# Tuning an antibody Fv against a bacterial DNA-binding protein

The target is a bacterial DNA-binding protein, or possibly one domain of it, and the binder is an antibody Fv.

Target sequence: MADTAKISDLLEALDRLSPRIPVQIDLWSVREIAAYLKRSDAVVRDRIVAIPDFPPAIRLPTASGIGRGQPLWKARDVIAWAENYQERD

Starting Fv: VH: QVQLQQPGAELVKPGASVKLSCKASGYSSKTYFMHWVKQRPGRGLEWIGRIFPRNGYVKYNEKFKSKATLTVDKPSSTAYMQLSSLTSEDSAVYYCARDDLFSPFILDYWGQGTTVTVSS VL: QAVVTQESALTTSPGETVTLTCRSSTGALTNDNLLNWVQEKPDHLFTGLIGGISNRAPGVPARFSGSLIGNKAALTITGAQTEDEAIYFCALLYNQRIVFGGGTKLTVL

The predicted pose of the binder on its target:
Amino acid sequence: MADTAKISDLLEALDRLSPRIPVQIDLWSVREIAAYLKRSDAVVRDRIVAIPDFPPAIRLPTASGIGRGQPLWKARDVIAWAENYQERD
Amino acid sequence: QVQLQQPGAELVKPGASVKLSCKASGYSSKTYFMHWVKQRPGRGLEWIGRIFPRNGYVKYNEKFKSKATLTVDKPSSTAYMQLSSLTSEDSAVYYCARDDLFSPFILDYWGQGTTVTVSS
Amino acid sequence: QAVVTQESALTTSPGETVTLTCRSSTGALTNDNLLNWVQEKPDHLFTGLIGGISNRAPGVPARFSGSLIGNKAALTITGAQTEDEAIYFCALLYNQRIVFGGGTKLTVL
């Protein structure tokens, strides 16, 4: 009883801190793109996202309303882009 | 045995244009930029620009944007740089060098360079 | 406009350890920077040695290593050999452009 209640409370807190978003609608930062591509953040930030055929970034307004937030990318677009490098016979 | 093959020399007249070639072999070019670099005696190295052969997109050093034009012929795996309106300042050795987009930045293989001499 | 600065010349002897440095006007160099080292031997023979500060290219002898020392990138040759006599350039990737240092002439007596 007590152990079940503690586990349930922990799981609920983890959901609030780390929502599980389906990849089809997810937005990725440089860090998520780097994890997906198995490259460093520097390689992604300074090289990969800068080539013209890489998907365009999304920049949401900041909480202050001044300027634009950090760039994000649709996860599905990054995946489709990367799959264009699949080797063929 | 990666090779970037360049002609050794080009003698050209002021005001003319020249098209330098760099034939790549021994690797798949799908993930590699091809860079072009200028070397004058005592002046070190200057980066001219890069082309991504996969899509033909180019990034130039602003200093060379009106001087150099980078292209690629995919079937022959050959990159080209055209230099226009040649002057004595364009007399130099010009190199191509490759760089893998997905690896840590390194210009690992270079061509032997083409010596361009602009003389009247 | 980024400027990359290197020693103009260094002299060492066979078997000695020598360190070449590379500094950027854009600020301290860190592992978050993309910088490589290139060797030029006589007759315009260029070879990439180190990428991304410390990643040795395949086939490059283990005596070559890249690191950070203070605010600078460093190329260390541990146990220099006579064939290491060359000009060494560092190249920084900055704003999608390559900025070369002036090159260090290494003499091995």

The site is mostly helical. A42, V43, R45, D46, R47, I48 and A50 form one stretch, W81, N84 and Y85 form another, and loops contribute R39, I51, P52 and D53. Binder residues always carry VH or VL and are numbered sequentially along each chain, not by an antibody scheme; unprefixed residues are the target's.

All structures here are predicted, and each verdict on binding is computed from them, not measured. Every variant is made from the best design so far, the incumbent, and compared with it.

## 1. VH L101T

VH L101, in CDR-H3, lies against R47, I48 and I51. Replacing it with threonine is predicted to be harmful, and the starting Fv remains the incumbent.

The variant has no reliably modelled binding mode, so there are no new contacts to inspect. Threonine is shorter, polar and branched at the β-carbon, and probably covers the two isoleucines poorly.

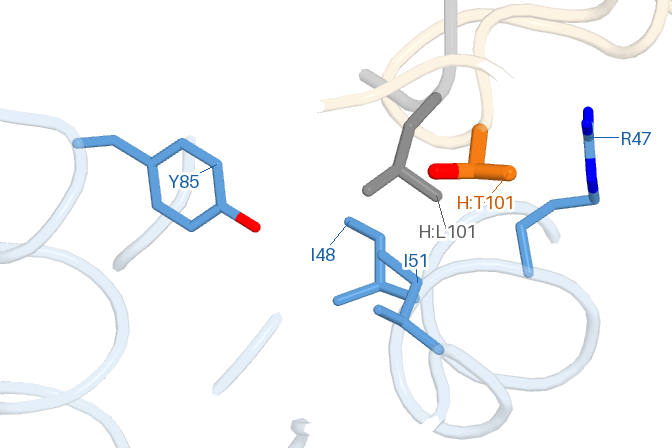
VH L101T beside R47, I48, I51 and Y85, with the old side chain in gray, the new one in orange and target residues in blue. Each close-up shows one of several predicted models, with close polar atoms joined by dashes; only those that persist from model to model count as bonds in the text.

## 2. VH F102E

The neighboring VH F102 rests its ring among R39, I48, W81 and Y85, while its backbone hydrogen-bonds to R39. The prediction for glutamate is harmful, and it is dropped.

Again the complex cannot be modelled with confidence. An acid near R39 might look attractive, but the rest of this patch is aliphatic or aromatic. Losing the ring and placing a charge there likely costs more than any pairing with arginine could return.

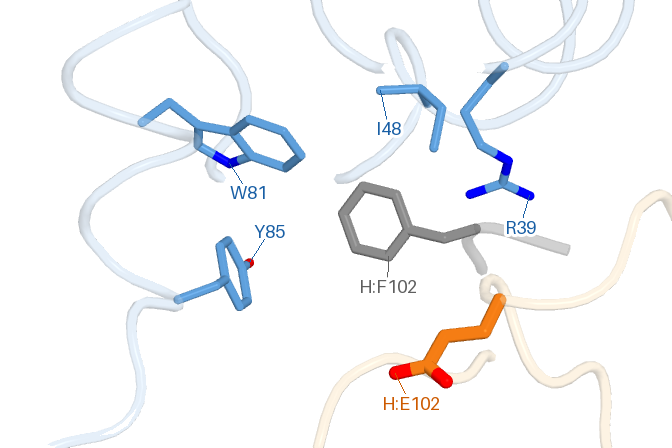
VH F102E with target residues R39, I48, W81 and Y85.

## 3. VH D100E

VH D100, also in CDR-H3, engages R47 through a backbone hydrogen bond. Lengthening its side chain by a methylene is predicted to be helpful, and this variant becomes the incumbent.

VH E100 makes the same backbone bond and no new contact, so the contacts do not explain the gain. The longer acid may suit the loop's conformation better, but that is conjecture.

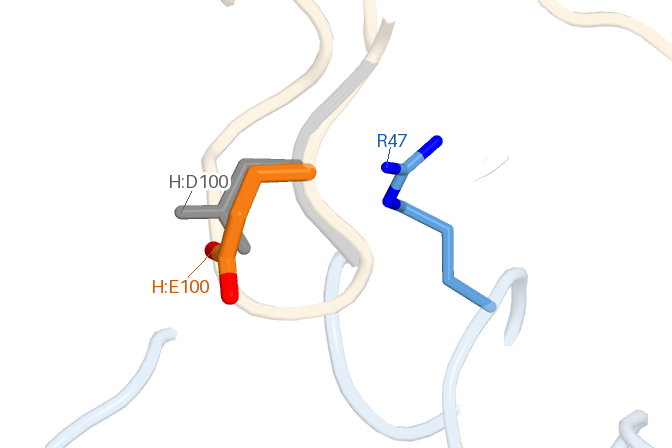
VH D100E with the target's R47.

## 4. VL L34V

In CDR-L1, VL L34 covers A42, V43 and R47. Shortening it to valine is predicted to be very harmful, so leucine stays.

No dependable placement of the Fv emerges. Since valine is also hydrophobic, the likely problem is geometry: it branches closer to the backbone and may fall short of the small side chains of A42 and V43.

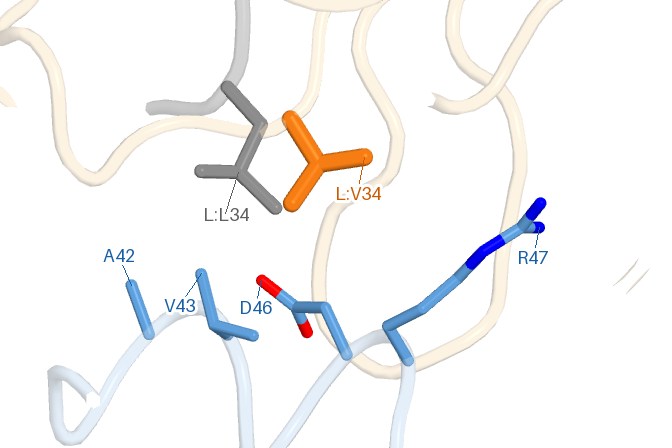
VL L34V with target residues A42, V43, D46 and R47.

## 5. VH N55I

VH N55, in CDR-H2, only grazes P52 and D53. Isoleucine here is predicted to be helpful, and the incumbent now carries VH D100E + N55I.

VH I55 sits properly against both loop residues. Proline offers a nonpolar ring and no backbone NH, so a branched hydrocarbon is plausibly a better partner than an amide. A marginal contact has become a packed one.

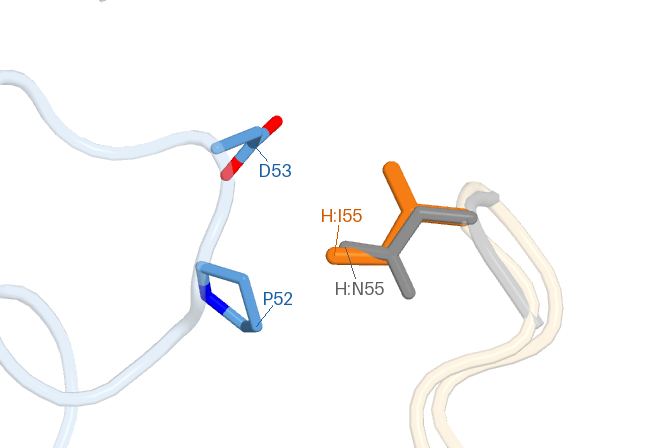
VH N55I with target residues P52 and D53.

## 6. VH L101F

In the incumbent, VH L101 contacts R47, I48 and I51 and also makes a backbone hydrogen bond to R47. Enlarging it to phenylalanine is predicted to be harmful, and the mutation is not kept.

The ring still meets I48 and I51 and now reaches W81, but the residue loses both its packing and its hydrogen bond with R47. The extra bulk seems to be accommodated only by shifting away from the arginine.

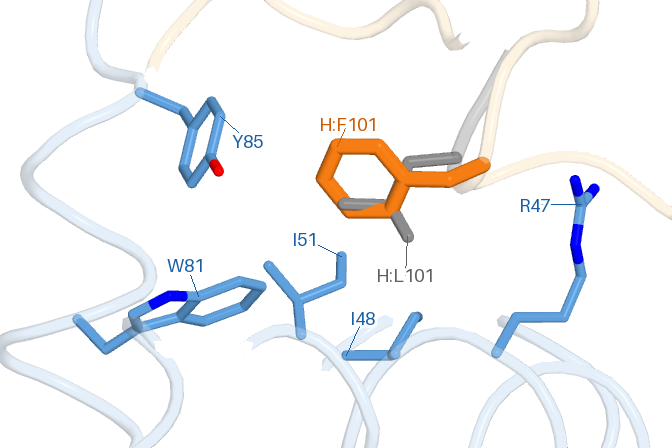
VH L101F with target residues R47, I48, I51, W81 and Y85.

## 7. VH L101I

Isoleucine keeps the size of VH L101 and simply moves the branch in the side chain that meets R47, I48 and I51. The predicted effect is severely harmful, leaving the incumbent unchanged.

VH I101 touches I51 and Y85 but gives up R47 and I48. The disturbance spreads: VH F33 leaves I51, and VH R54 trades its hydrogen bond to the N84 backbone for a salt bridge with D53. With threonine, phenylalanine and isoleucine all faring worse, this position appears to need leucine's particular shape, beyond hydrophobicity alone.

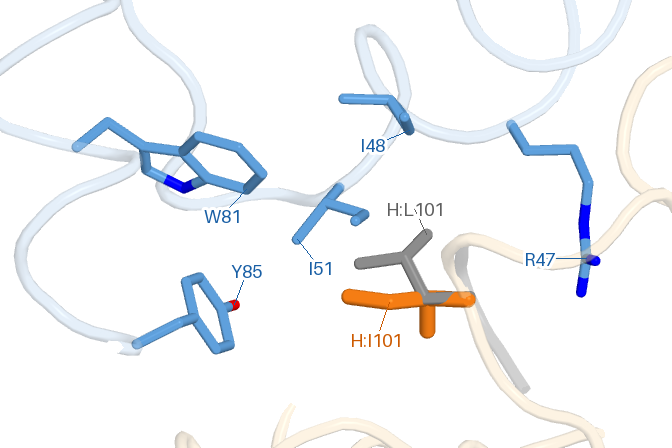
VH L101I with target residues R47, I48, I51, W81 and Y85.

## 8. VH Y57T

VH Y57, in CDR-H2, lies against P52. A threonine in its place is predicted to be very harmful and is discarded.

VH T57 still touches P52, so the mere presence of that contact says little. Aromatic faces pair well with proline rings, and a small branched side chain probably cannot supply an equivalent surface.

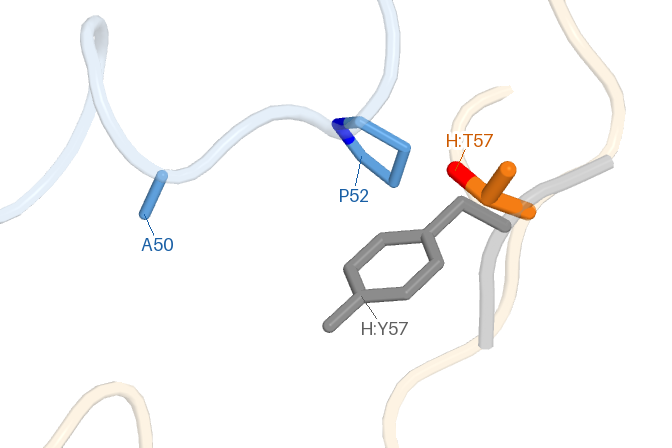
VH Y57T with target residues A50 and P52.

## 9. VH Y57W

Here the tyrosine next to P52 becomes the larger tryptophan. This is predicted to be harmless, with no clear gain, so the incumbent keeps VH Y57.

The indole retains P52 and extends to A50 and I51, while the backbone hydrogen bond from VH L101 to R47 disappears. These changes may offset each other, or an aromatic face on the proline may simply be enough.

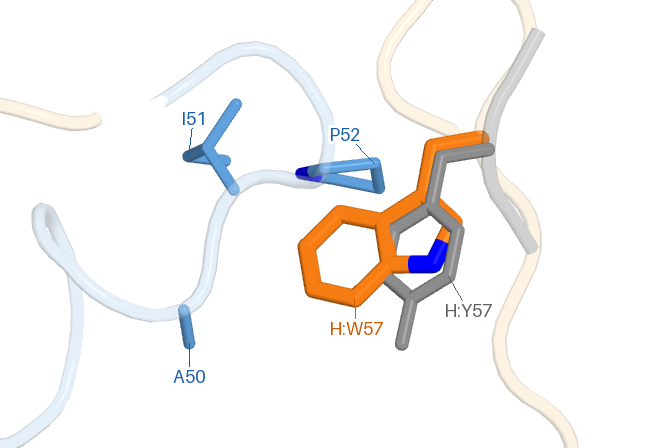
VH Y57W with target residues A50, I51 and P52.

## 10. VH S103Y

VH S103 is another CDR-H3 residue whose backbone hydrogen-bonds to R47. Tyrosine is predicted to be harmful here, and serine is retained.

VH Y103 preserves that bond, but its ring adds no contact with the target, and VH L101 loses its backbone bond to R47. Bulk may distort the loop around the arginine. The lost bond is unlikely to be the whole story, since VH Y57W loses it without a net penalty.

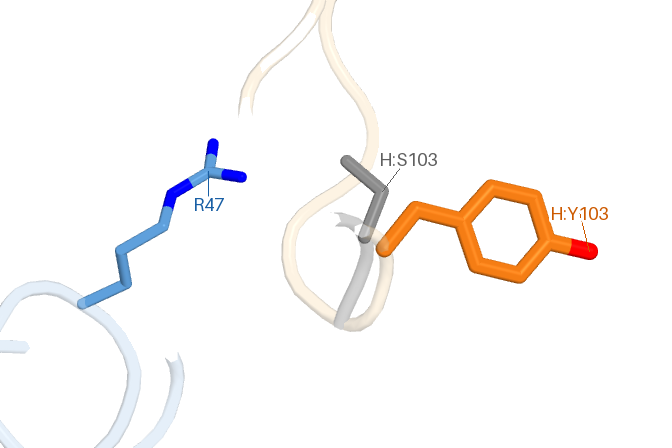
VH S103Y with the target's R47.

## 11. VL D32G

VL D32, in CDR-L1, holds R45 with both a salt bridge and a backbone hydrogen bond. Removing its side chain is predicted to be harmless; with nothing gained, the incumbent stands.

Glycine keeps the backbone bond and necessarily loses the salt bridge. That ion pair apparently contributes little, as is common where water competes for both charges.

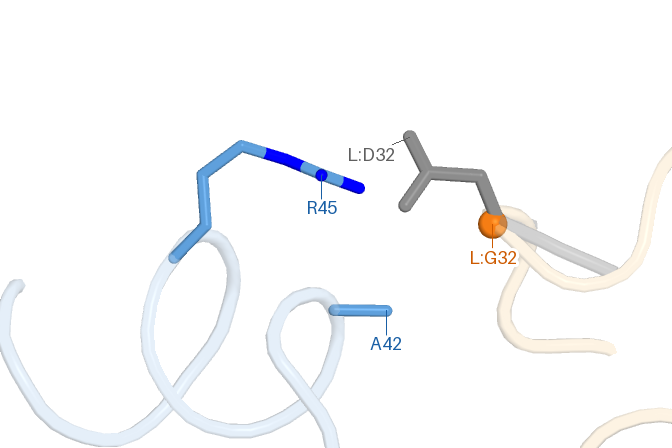
VL D32G with target residues A42 and R45.

## 12. VH Y57N

Asparagine replaces the ring of VH Y57, which contacts P52, with a small amide. The variant is set aside because the change is predicted to be harmful.

VH N57 remains against P52, and the backbone bond between VH L101 and R47 is lost. Tryptophan also loses that bond, so the missing aromatic surface is the likelier cause.

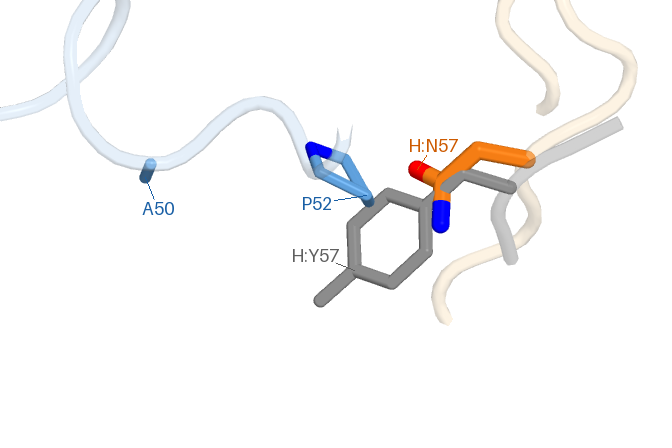
VH Y57N with target residues A50 and P52.

## 13. VH Y57M

Methionine puts a flexible, nonpolar chain where VH Y57 meets P52. It is predicted to be strongly harmful, and tyrosine stays.

The P52 contact persists, VH R54 gains a hydrogen bond to Y85, and VH F105 gains packing against R47, so the contacts alone would mislead. Across the substitutions at this position, only the aromatic one holds its ground, which suggests that a flat ring matters more than general hydrophobicity.

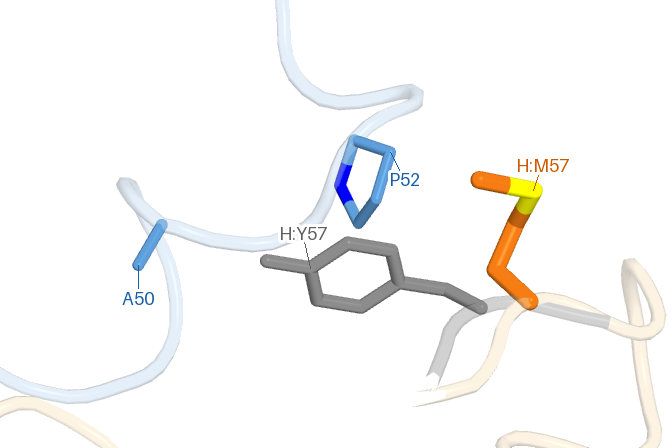
VH Y57M with target residues A50 and P52.

## 14. VL L93W

VL L93, in CDR-L3, sits against R47. Tryptophan is predicted to be helpful, and it joins VH D100E + N55I in a new incumbent.

VL W93 keeps the R47 contact and adds a hydrogen bond to the backbone of D46. The indole likely serves both purposes, presenting a broad face to the arginine and an NH to the backbone carbonyl, which leucine cannot do.

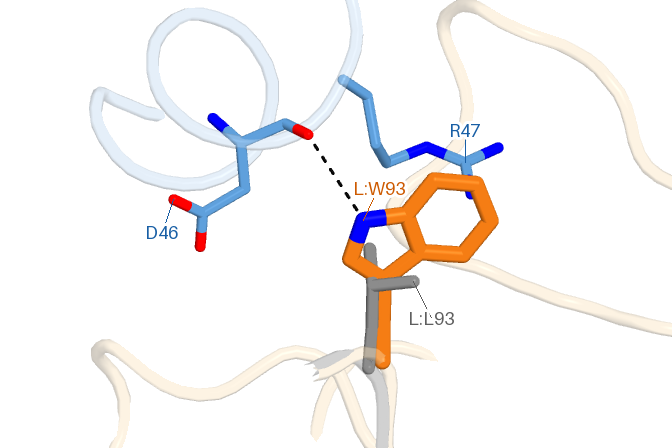
VL L93W with target residues D46 and R47.

## 15. VL D32S

Serine replaces VL D32, which meets R45 through a salt bridge and a backbone hydrogen bond, with a small neutral residue. The prediction is harmless but no better, so aspartate remains.

As with glycine, the backbone bond survives without the salt bridge. Both variants suggest that the charge here is dispensable.

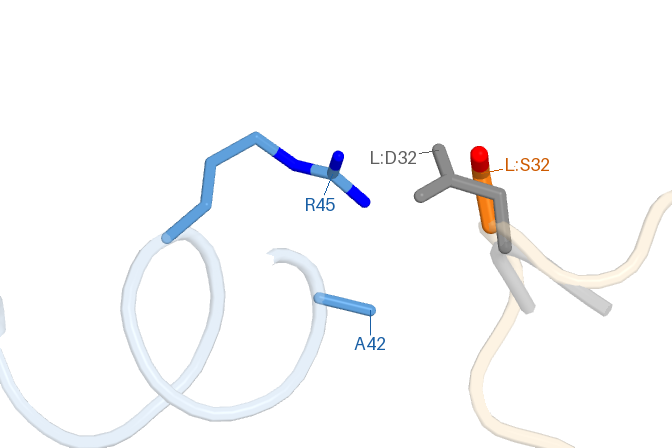
VL D32S with target residues A42 and R45.

## The final design

The best design overall is VH D100E + VH N55I + VL L93W. It is predicted to bind far better than the starting Fv, and its interface is modelled with confidence.

Final Fv: VH: QVQLQQPGAELVKPGASVKLSCKASGYSSKTYFMHWVKQRPGRGLEWIGRIFPRIGYVKYNEKFKSKATLTVDKPSSTAYMQLSSLTSEDSAVYYCARDELFSPFILDYWGQGTTVTVSS VL: QAVVTQESALTTSPGETVTLTCRSSTGALTNDNLLNWVQEKPDHLFTGLIGGISNRAPGVPARFSGSLIGNKAALTITGAQTEDEAIYFCALWYNQRIVFGGGTKLTVL

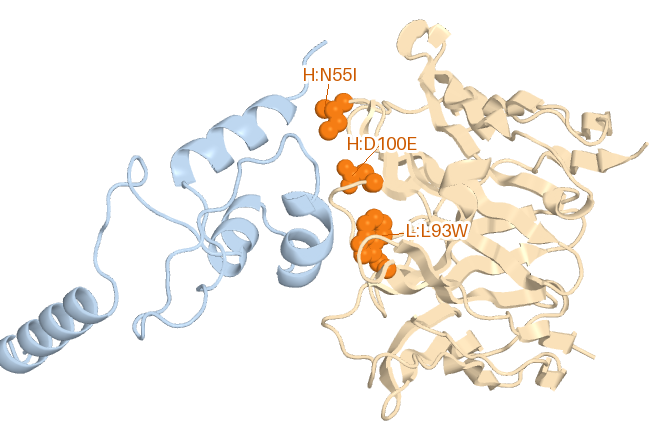
The whole final complex, with the target in pale blue, the binder in pale orange and the side chains that differ from the start as orange spheres.

## What this target wants

The predictions favor a binder built around R47. In the final model it forms a salt bridge with VH D99, hydrogen-bonds to the backbone at VH E100, L101 and S103, and is flanked by VH L101, VL L34 and VL W93. Glutamate is preferred to aspartate at VH 100, for unclear reasons, and serine to tyrosine at VH 103. Tryptophan at VL 93 also engages the D46 backbone.

The nonpolar surfaces favor well-matched shapes: leucine at VH 101 for I48 and I51, phenylalanine at VH 102 for I48, W81 and Y85, and leucine at VL 34 for A42 and V43. Around P52, the predictions favor isoleucine at VH 55 and an aromatic residue, tyrosine or tryptophan, at VH 57. VL 32 is permissive, accepting glycine or serine while its backbone bond to R45 persists.

The changes to avoid, on these predictions, are an acid at VH 102, a nonaromatic residue at VH 57, a bulky ring at VH 101 or 103, and β-branched substitutes for the leucines at VH 101 and VL 34, however conservative they look.